# Mutations at a nanobody interface with a sponge death domain-containing protein

The binder covers a surface formed by the target's N-terminal residues and neighboring helices, where nonpolar side chains lie among lysines and glutamates. The target is a death domain-containing protein from *Amphimedon queenslandica*, possibly a single domain of it, and the binder is a nanobody (VHH). All structures and outcomes here are computed, not measured.

Target sequence: MPNPELLMKKVPLQRDLLRLFNGQSDQWQTIGTGLGVSHSDLMPLPGQALNNLGMIFDRWLKAYKNVTWKAICNLCEDWDQLGQSKAKVAKFLESDRAHEEYGTKPDFDG

Starting nanobody: QVQLQESGGGLVQPGGSLRLSCAASGTTLRLFTSGWYRQAPGKERELVASINNTGITKYAESVEGRFTISRDNVKNTLYLQMNSLKPEDTAMYYCRDGLYNSWGQGTQVTVSS

This is the structural model for those sequences.
Amino acid sequence: MPNPELLMKKVPLQRDLLRLFNGQSDQWQTIGTGLGVSHSDLMPLPGQALNNLGMIFDRWLKAYKNVTWKAICNLCEDWDQLGQSKAKVAKFLESDRAHEEYGTKPDFDG
Amino acid sequence: QVQLQESGGGLVQPGGSLRLSCAASGTTLRLFTSGWYRQAPGKERELVASINNTGITKYAESVEGRFTISRDNVKNTLYLQMNSLKPEDTAMYYCRDGLYNSWGQGTQVTVSS
């Protein structure tokens, strides 16, 4: 059984964030604002949304201040337009794959 | 397809107790804030109690100390234990999931002598 509570405390890998949010990369400004990440230097040009999203996640992860899956869940909860990514995050965090990847598989002793 | 099925409402005398249940399918209750809301005739739907993804609860001032929200993550079910019921608690009670912000059909609670 996956334990989302343990996984919620783990630091997301950027590759997982990009995979889960790439379908809403056009929301990169909202995501940056919601994560408290500066993005005023990023240009809102066609074809740059995914790169901008990657920059925002990189800046957020390097901040080392409450950078956990819990914060990603709260981001998705606070911003209704992120509903597609919210569903993908929920599905991932409930999966056996996520718990294997982040080392949070249930301990059979306890 | 999200399904939220509330149950446990009914007619009860003042001072009585009821336990509401909300069985969820097609959604998960444990990753986001879910809660109980109520709506009395002619009034707006109001938050009664919520529980977030780490188990932290919040209550409307009018019910604090009398109502307890809880969640069974295995059964994917949300509960509201209502004690010391008062006539002003009379309302339709609704469960709301945090993933899709869906509502159940509601369960009626009526507190009268």
């Amino acid at each position: 059984m996956p334990n989302p509570e343990l996984l919620m405390k783990k630091v997301p890998l950027q590759r997982d964030l990009l995979r889960l949010f790439n379908g809403q990369s056009d929301q990169w400004q909202t995501i940056g604002t919601g994560l408290g990440v500066s993005h005023s230097d990023l240009m809102p040009l066609p074809g740059q949304a995914l790169n901008n999203l990657g920059m925002i996640f990189d800046r957020w992860l390097k901040a080392y201040k409450n950078v956990t899956w819990k914060a990603i869940c709260n981001l998705c909860e606070d911003w209704d337009q992120l509903g597609q990514s919210k569903a993908k995050v929920a599905k991932f965090l409930e999966s056996d794959r996520a718990h294997e990847e982040y080392g949070t598989k249930p301990d059979f002793d306890g | 397809q999200v399904q939220l099925q509330e149950s446990g409402g009914g007619l009860v005398q003042p001072g009585g107790s009821l336990r509401l249940s909300c069985a969820a399918s097609g959604t998960t209750l444990r990753l986001f804030t879910s809660g109980w809301y109520r709506q009395a005739p002619g009034k707006e739907r109001e938050l009664v109690a919520s529980i977030n993804n780490t188990g932290i609860t919040k209550y409307a001032e009018s019910v604090e100390g009398r109502f307890t929200i809880s969640r069974d993550n295995v059964k994917n079910t949300l509960y509201l234990q209502m004690n010391s019921l008062k006539p002003e608690d009379t309302a339709m009670y609704y469960c709301r999931d945090g993933l899709y912000n869906s509502w159940g059909q509601g369960t009626q609670v009526t507190v009268s002598s």

Numbering is sequential along each chain, with no antibody scheme. Mutations are always in the binder, and each step is built on and compared with the running best, initially the starting nanobody.

## 1. L99W

L99 in CDR3 rests against target K86 and A90, with a backbone hydrogen bond to K86. Tryptophan here is predicted to destabilize the complex strongly. The variant cannot be placed reliably, perhaps because the indole is too large for this helix face.

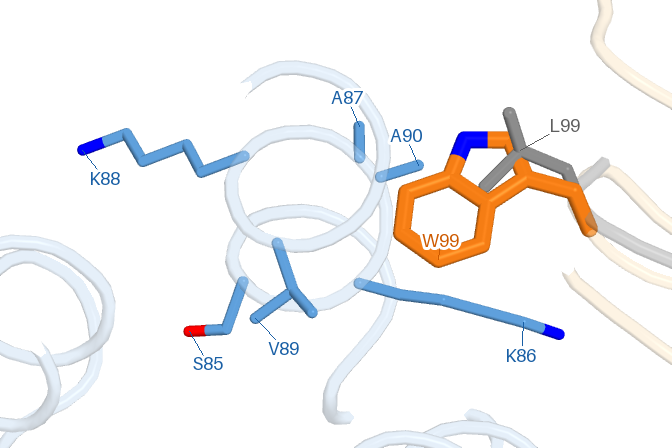
L99W laid onto the earlier pose near target K86, A87 and A90, with the old side chain gray, the new one orange and target residues blue. Only one of the repeated predictions is pictured each time, with dashes for its possible hydrogen bonds; a bond that most other predictions lack is treated as absent in the text.

## 2. R30F and T54N

R30 in CDR1 touches target P4 and forms a salt bridge with E94, while T54 in CDR2 contacts target K70. Together the mutations are predicted to stabilize the complex, and both enter the running best.

F30 lies against target P4, E5 and M8, and N54 hydrogen-bonds to K70. Binder T28 gains a backbone hydrogen bond to E94, and binder N53 reaches K70. The new packing and hydrogen bonds may outweigh the lost salt bridge, though neither mutation can be credited alone.

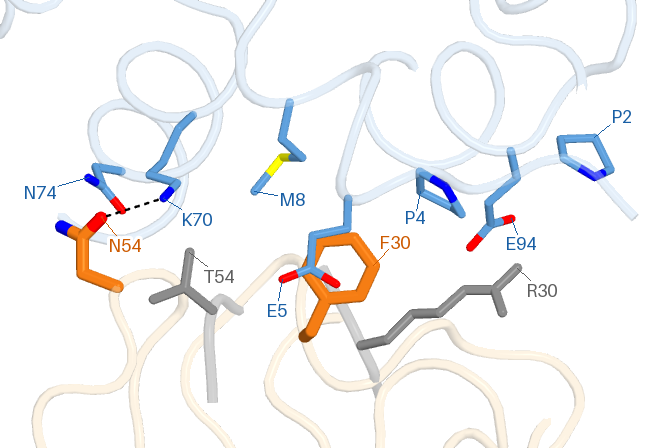
R30F and T54N with target P4, E5, M8, K70 and E94.

## 3. F30L and F32I

F30 covers target P4, E5 and M8, and F32, also in CDR1, lies against target C73, E77 and K86. The pair is predicted to destabilize the complex sharply, leaving no dependable binding geometry. Smaller aliphatic side chains may fail to cover what the flat rings did.

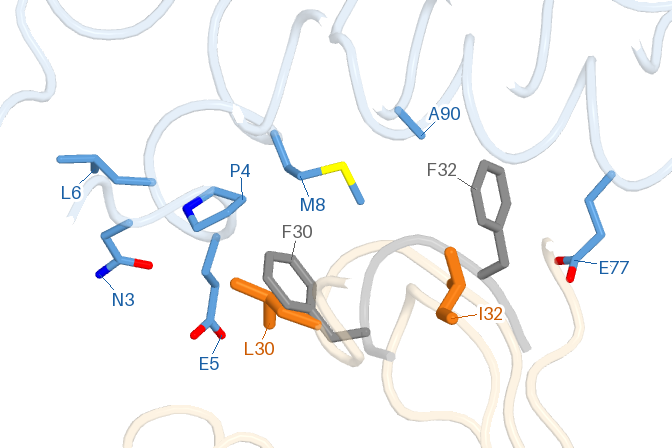
F30L and F32I laid onto the earlier pose near target P4, E5, M8 and E77.

## 4. T28W

T28 in CDR1 touches target E94 and hydrogen-bonds to it through both side chain and backbone. Tryptophan is predicted to stabilize the complex greatly and is carried forward.

W28 keeps the backbone bond to E94, spreads across target M1, P2, N3 and P4, and hydrogen-bonds to the P2 backbone. Binder T27 gains a hydrogen bond to E94, F30 reaches target N3, and binder L31 contacts P4. The indole likely suits this proline-rich terminus because it offers both a broad nonpolar face and an NH donor.

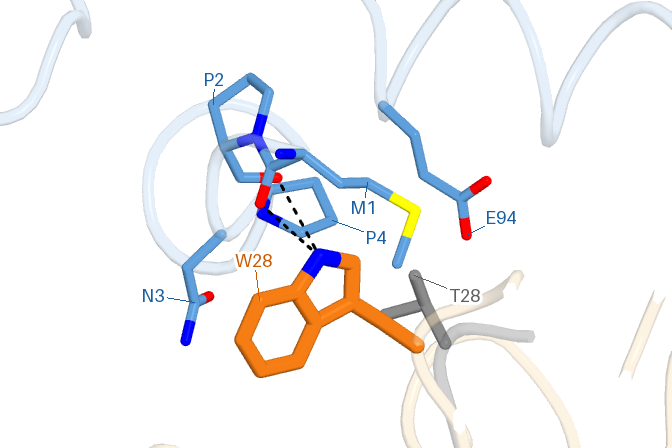
T28W with target M1, P2, N3, P4 and E94.

## 5. G26Y and F30Y

G26 in CDR1 only grazes target M1 and E94, while F30 now contacts target N3, P4 and E5. The tyrosines are predicted to destabilize the complex markedly. Y26 merely brushes E94, Y30 retains only P4, and binder W28 loses M1 and P2, including its hydrogen bond to P2. Either added bulk or the loss of glycine's flexibility could disturb the loop's fit.

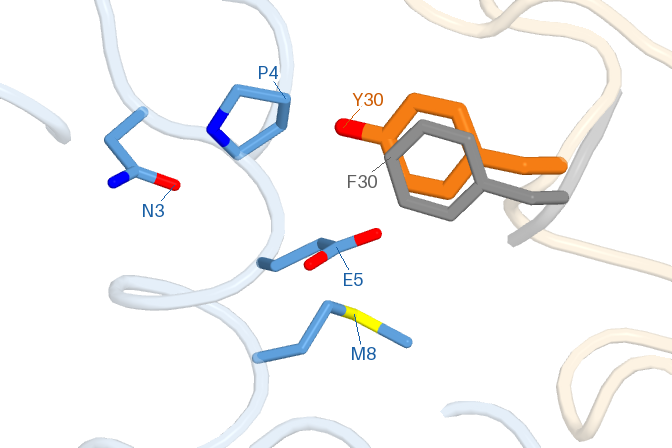
F30Y with target N3, P4, E5 and M8.

## 6. L99F

L99 sits against target K86 and A90. With phenylalanine, a large destabilization is predicted. F99 keeps both partners and adds target A87, so the contacts do not explain the loss. Taken with step 1, the result suggests a site poorly shaped for aromatic rings.

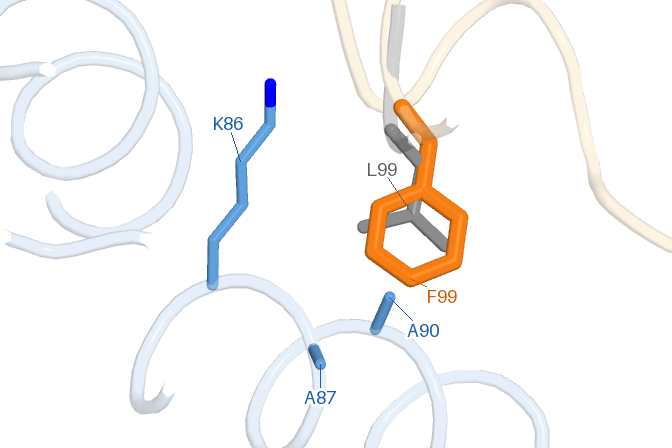
L99F with target K86, A87 and A90.

## 7. W28S

W28 spans target M1 through P4 and contacts E94. Serine is predicted to destabilize the complex severely. S28 hydrogen-bonds to E94 but cannot cover the terminus. Binder T27 loses its bond to E94, F30 loses target N3, and binder framework residue N73 loses a backbone bond to N3. The indole thus appears to support its neighbors' contacts too.

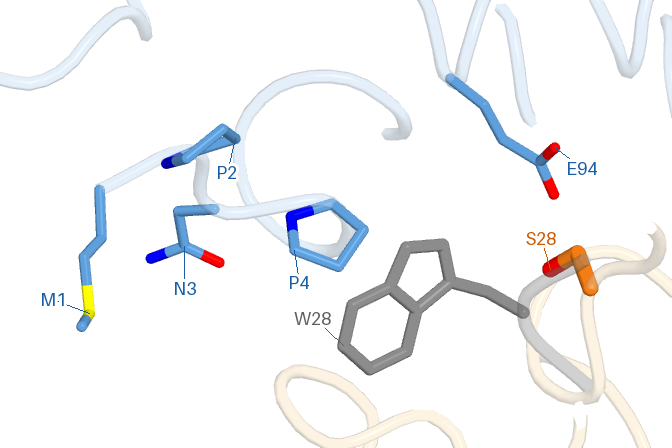
W28S with target M1, P2, N3, P4 and E94.

## 8. L31Q and L99P

L31 in CDR1 nestles among target P4, M8, A90 and E94, and L99 contacts target K86 and A90. This combination is predicted to destabilize the complex heavily, and its position on the target becomes uncertain. Glutamine brings an amide into a largely nonpolar site and proline constrains the CDR3 backbone, so either could be responsible.

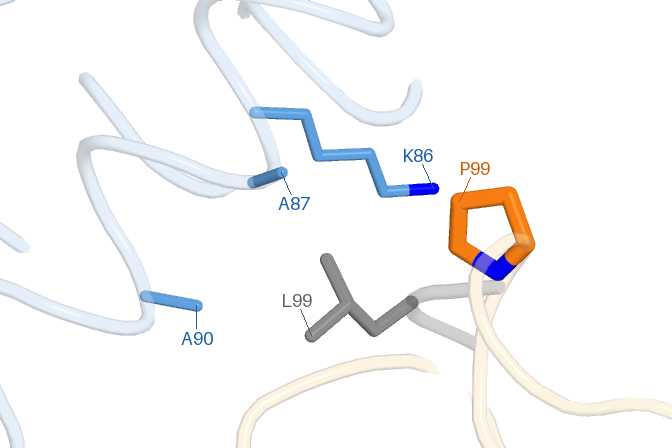
L99P laid onto the earlier pose near target K86, A87 and A90.

## 9. F30L

F30 rests on target N3, P4 and E5. Leucine alone is predicted to destabilize the complex, though less than the paired change did in step 3. L30 touches target P4 and M8. Binder W28 loses M1 and its hydrogen bond to P2, and T27 loses its bond to E94. The phenyl ring may help hold the terminus where W28 can engage it.

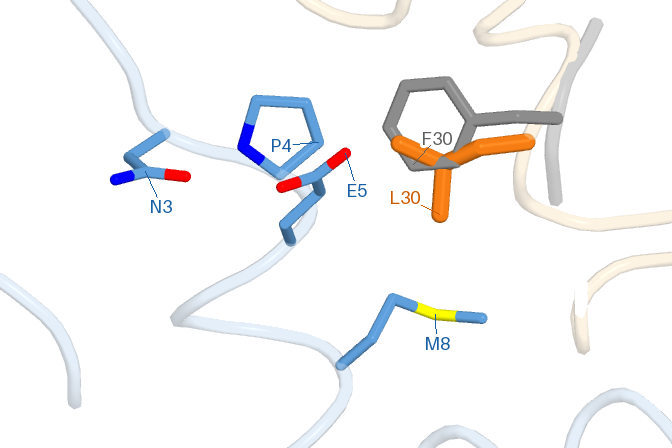
F30L with target N3, P4, E5 and M8.

## 10. W28S and N53L

W28 covers the target's terminus, while N53 in CDR2 touches target M8 and K70 and hydrogen-bonds to N74. The predicted result is a much less stable complex. L53 adds target C73 but gives up the N74 bond, and S28 repeats the losses of step 7. Since W28S is costly by itself, the effect of N53L remains unresolved.

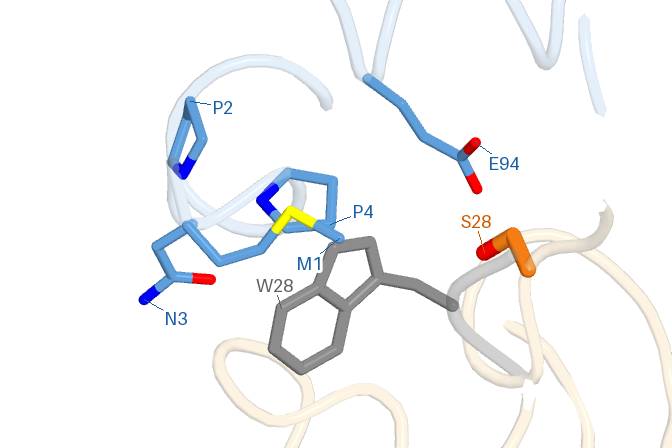
W28S with target M1, P2, N3, P4 and E94.

## 11. W28S and F30Y

W28 and F30 together cover target M1 through E5. Replacing both is predicted to destabilize the complex greatly. S28 contacts only target E94, while Y30 touches P4 and M8 and hydrogen-bonds to the P4 backbone. Binder L31 trades P4 for target L93, and binder T27 and N73 lose their bonds to E94 and N3, respectively. Tyrosine's new bond apparently cannot make up for the missing indole.

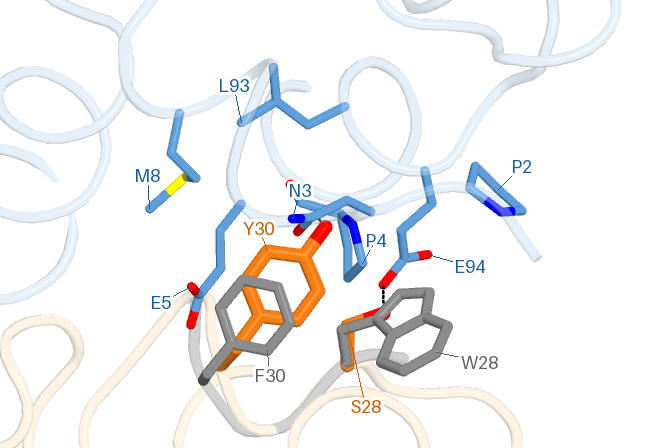
W28S and F30Y with target P2, N3, P4, M8, L93 and E94.

## 12. T27S and F32L

T27 in CDR1 hydrogen-bonds to target E94, and F32 contacts target C73, E77 and K86. Strong destabilization is predicted, with no trustworthy placement of the binder. Serine preserves the hydroxyl, making the lost ring the likelier cause, although this step does not separate them.

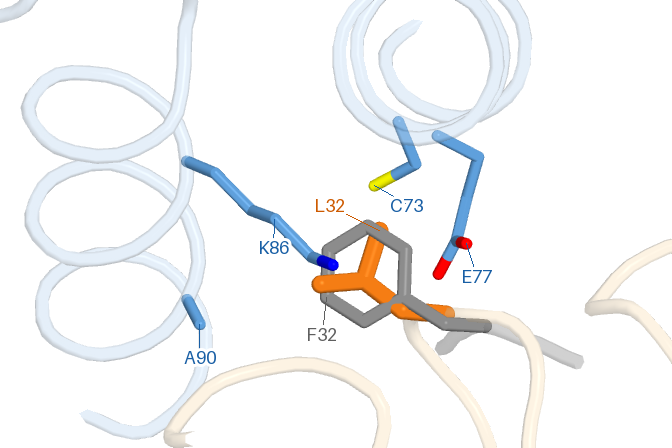
F32L with target C73, E77, K86 and A90.

## 13. W28I and T33N

W28 lies across the target's terminus, and T33 in CDR1 hydrogen-bonds to target E77 through both backbone and side chain. These mutations are predicted to destabilize the complex substantially, and the binding mode is unresolved. Isoleucine lacks the indole's breadth and donor, while asparagine may not reproduce threonine's hydrogen-bond geometry.

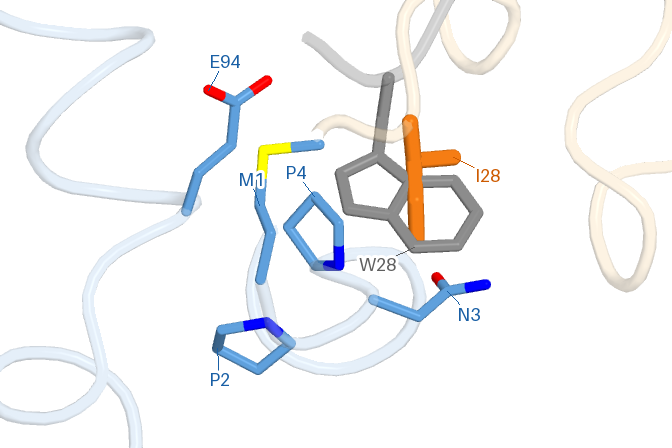
W28I laid onto the earlier pose near target M1, P2, N3, P4 and E94.

## 14. F32I and Y100L

F32 sits against target C73, E77 and K86, while Y100 in CDR3 lightly touches target A87 and K91. The double mutation is predicted to destabilize the complex severely. The binder again has no reliable placement, as in steps 3 and 12. This points to the missing ring at position 32, although each of those variants also carries another mutation.

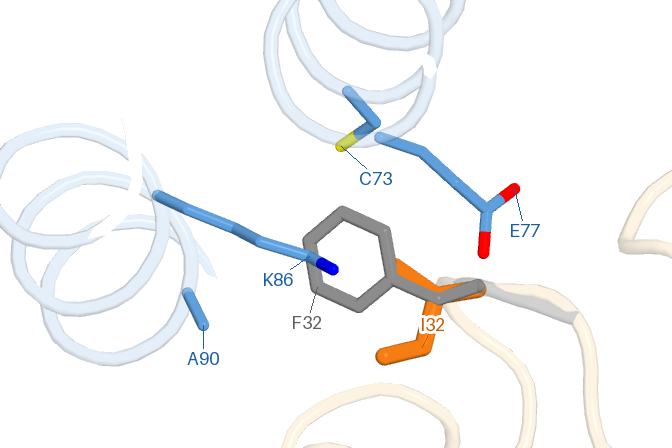
F32I laid onto the earlier pose near target C73, E77, K86 and A90.

## 15. W28G and L31G

W28 and L31 share target P4 and E94, with W28 extending to M1 and L31 to M8 and A90. Glycines at both positions are predicted to destabilize the complex sharply, and no convincing arrangement emerges. Removing these side chains probably strips away nonpolar packing and loosens CDR1.

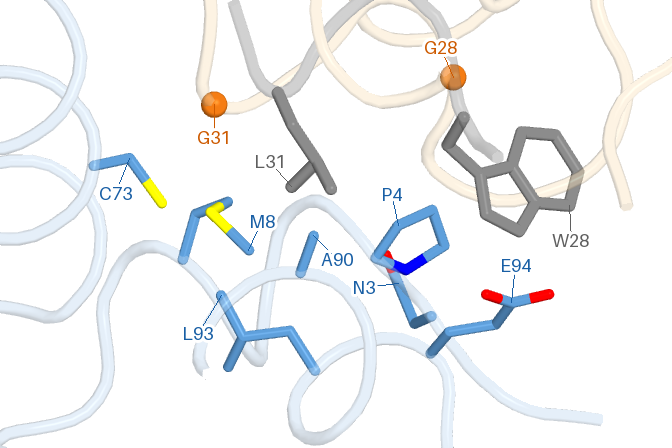
W28G and L31G with target P4, M8, A90 and E94.

## 16. W28F and G98T

W28 covers target M1 through P4 and hydrogen-bonds to P2, while G98 in CDR3 makes a backbone hydrogen bond to target K86. The pair is predicted to destabilize the complex markedly.

F28 retains only P4 and E94, and T98 bonds to target E77 instead of K86. Binder F30 and N73 lose their contacts with N3, and L31 loses P4. A smaller ring without a donor may be insufficient at position 28, but G98T could also contribute.

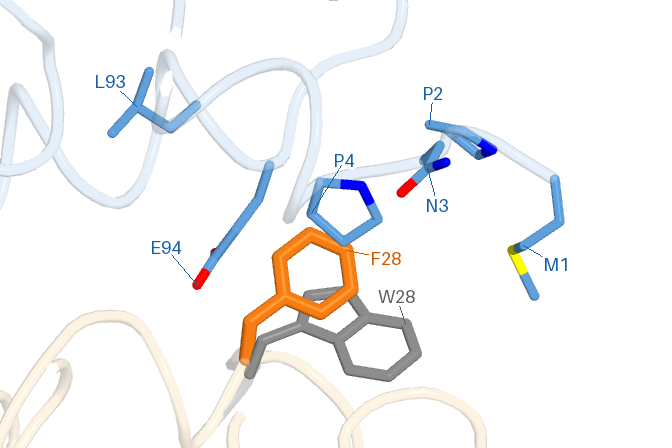
W28F with target M1, P2, N3, P4 and E94.

## 17. I56N and N101G

Neither I56 in CDR2 nor N101 in CDR3 has a persistent contact with the target. Together the mutations are predicted to stabilize the complex, and both join the running best. N56 and G101 also make no lasting contact, so the interface offers no explanation. An indirect effect on loop shape is possible.

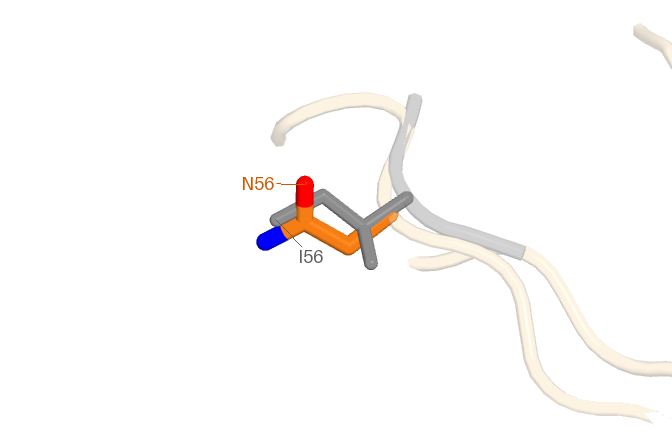
I56N, with no target residue close enough to be drawn.

## 18. F32W and Y100R

F32 contacts target C73, E77 and K86, and Y100 now rests on target A87. These changes are predicted to destabilize the complex strongly. W32 keeps its partners and reaches target A90, which binder L31 loses, while R100 makes no stable contact. The larger ring may crowd L31, or the loss of tyrosine's packing may be to blame.

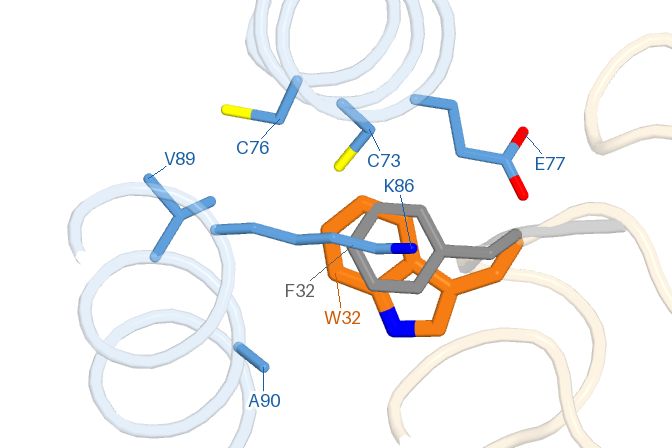
F32W with target C73, E77, K86 and A90.

## 19. W28T and F30A

W28 and F30 jointly cover target M1 through E5. With threonine and alanine, the complex is predicted to be far less stable.

T28 touches target P4 and hydrogen-bonds to E94, and A30 only skims M8. Binder T27 loses its E94 bond and L31 loses P4 and E94, although binder N53 gains M8 and N73 gains E5. These small side chains likely leave too much of the terminus uncovered.

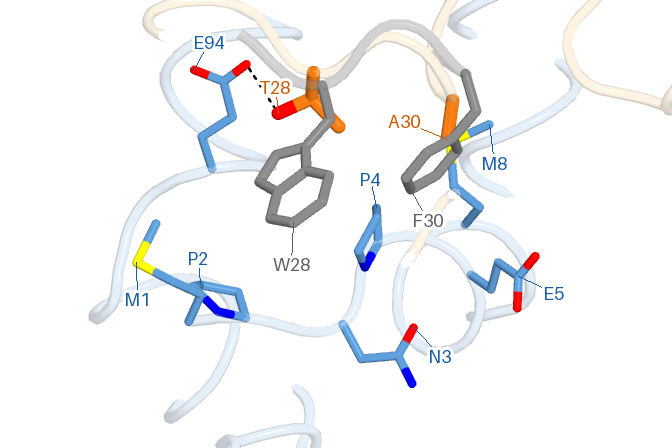
W28T and F30A with target M1, P2, P4, E5, M8 and E94.

## The resulting design

The best design overall comes from step 17 and carries T28W, R30F, T54N, I56N and N101G. It is predicted to form a far more stable complex than the starting nanobody, and its interface is modelled with confidence.

Final nanobody: QVQLQESGGGLVQPGGSLRLSCAASGTWLFLFTSGWYRQAPGKERELVASINNNGNTKYAESVEGRFTISRDNVKNTLYLQMNSLKPEDTAMYYCRDGLYGSWGQGTQVTVSS

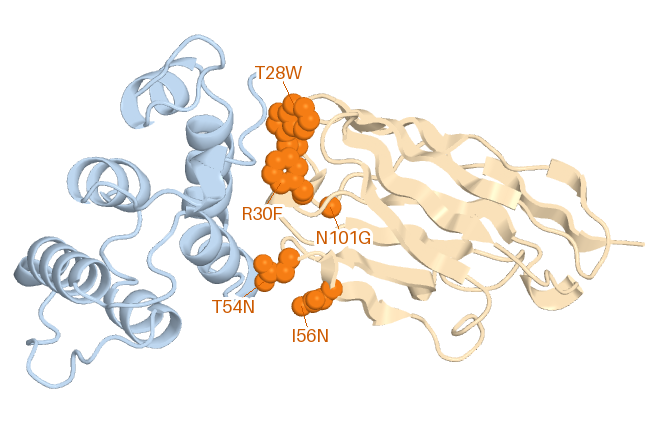
The whole final complex, with the target pale blue, the binder pale orange and side chains that differ from the start as orange spheres.

## What this target wants from a binder

The predictions favor an interface carried mainly by CDR1. The clearest preference is tryptophan at binder position 28, covering target M1 through P4 and hydrogen-bonding to the P2 backbone. Phenylalanine at 30 complements it and outperforms leucine. Leucine at 31, against target P4, M8 and A90, and phenylalanine at 32, against C73, E77 and K86, also appear important, though they were changed only alongside other residues.

Small polar residues supply hydrogen bonds in the modelled interface: binder T27 to target E94, T33 to E77, N53 to N74, N54 to K70, and framework N73 to N3 and E5. In CDR3, G98 bonds to target K86 through its backbone, leucine at 99 fits against K86 and A90, and Y100 rests on A87. Binder N56 and G101 are favored as a pair, without lasting contacts.

The predictions argue against shrinking positions 28 or 30, against aromatic residues at 99 and, more tentatively, against either aliphatic or larger side chains at 32.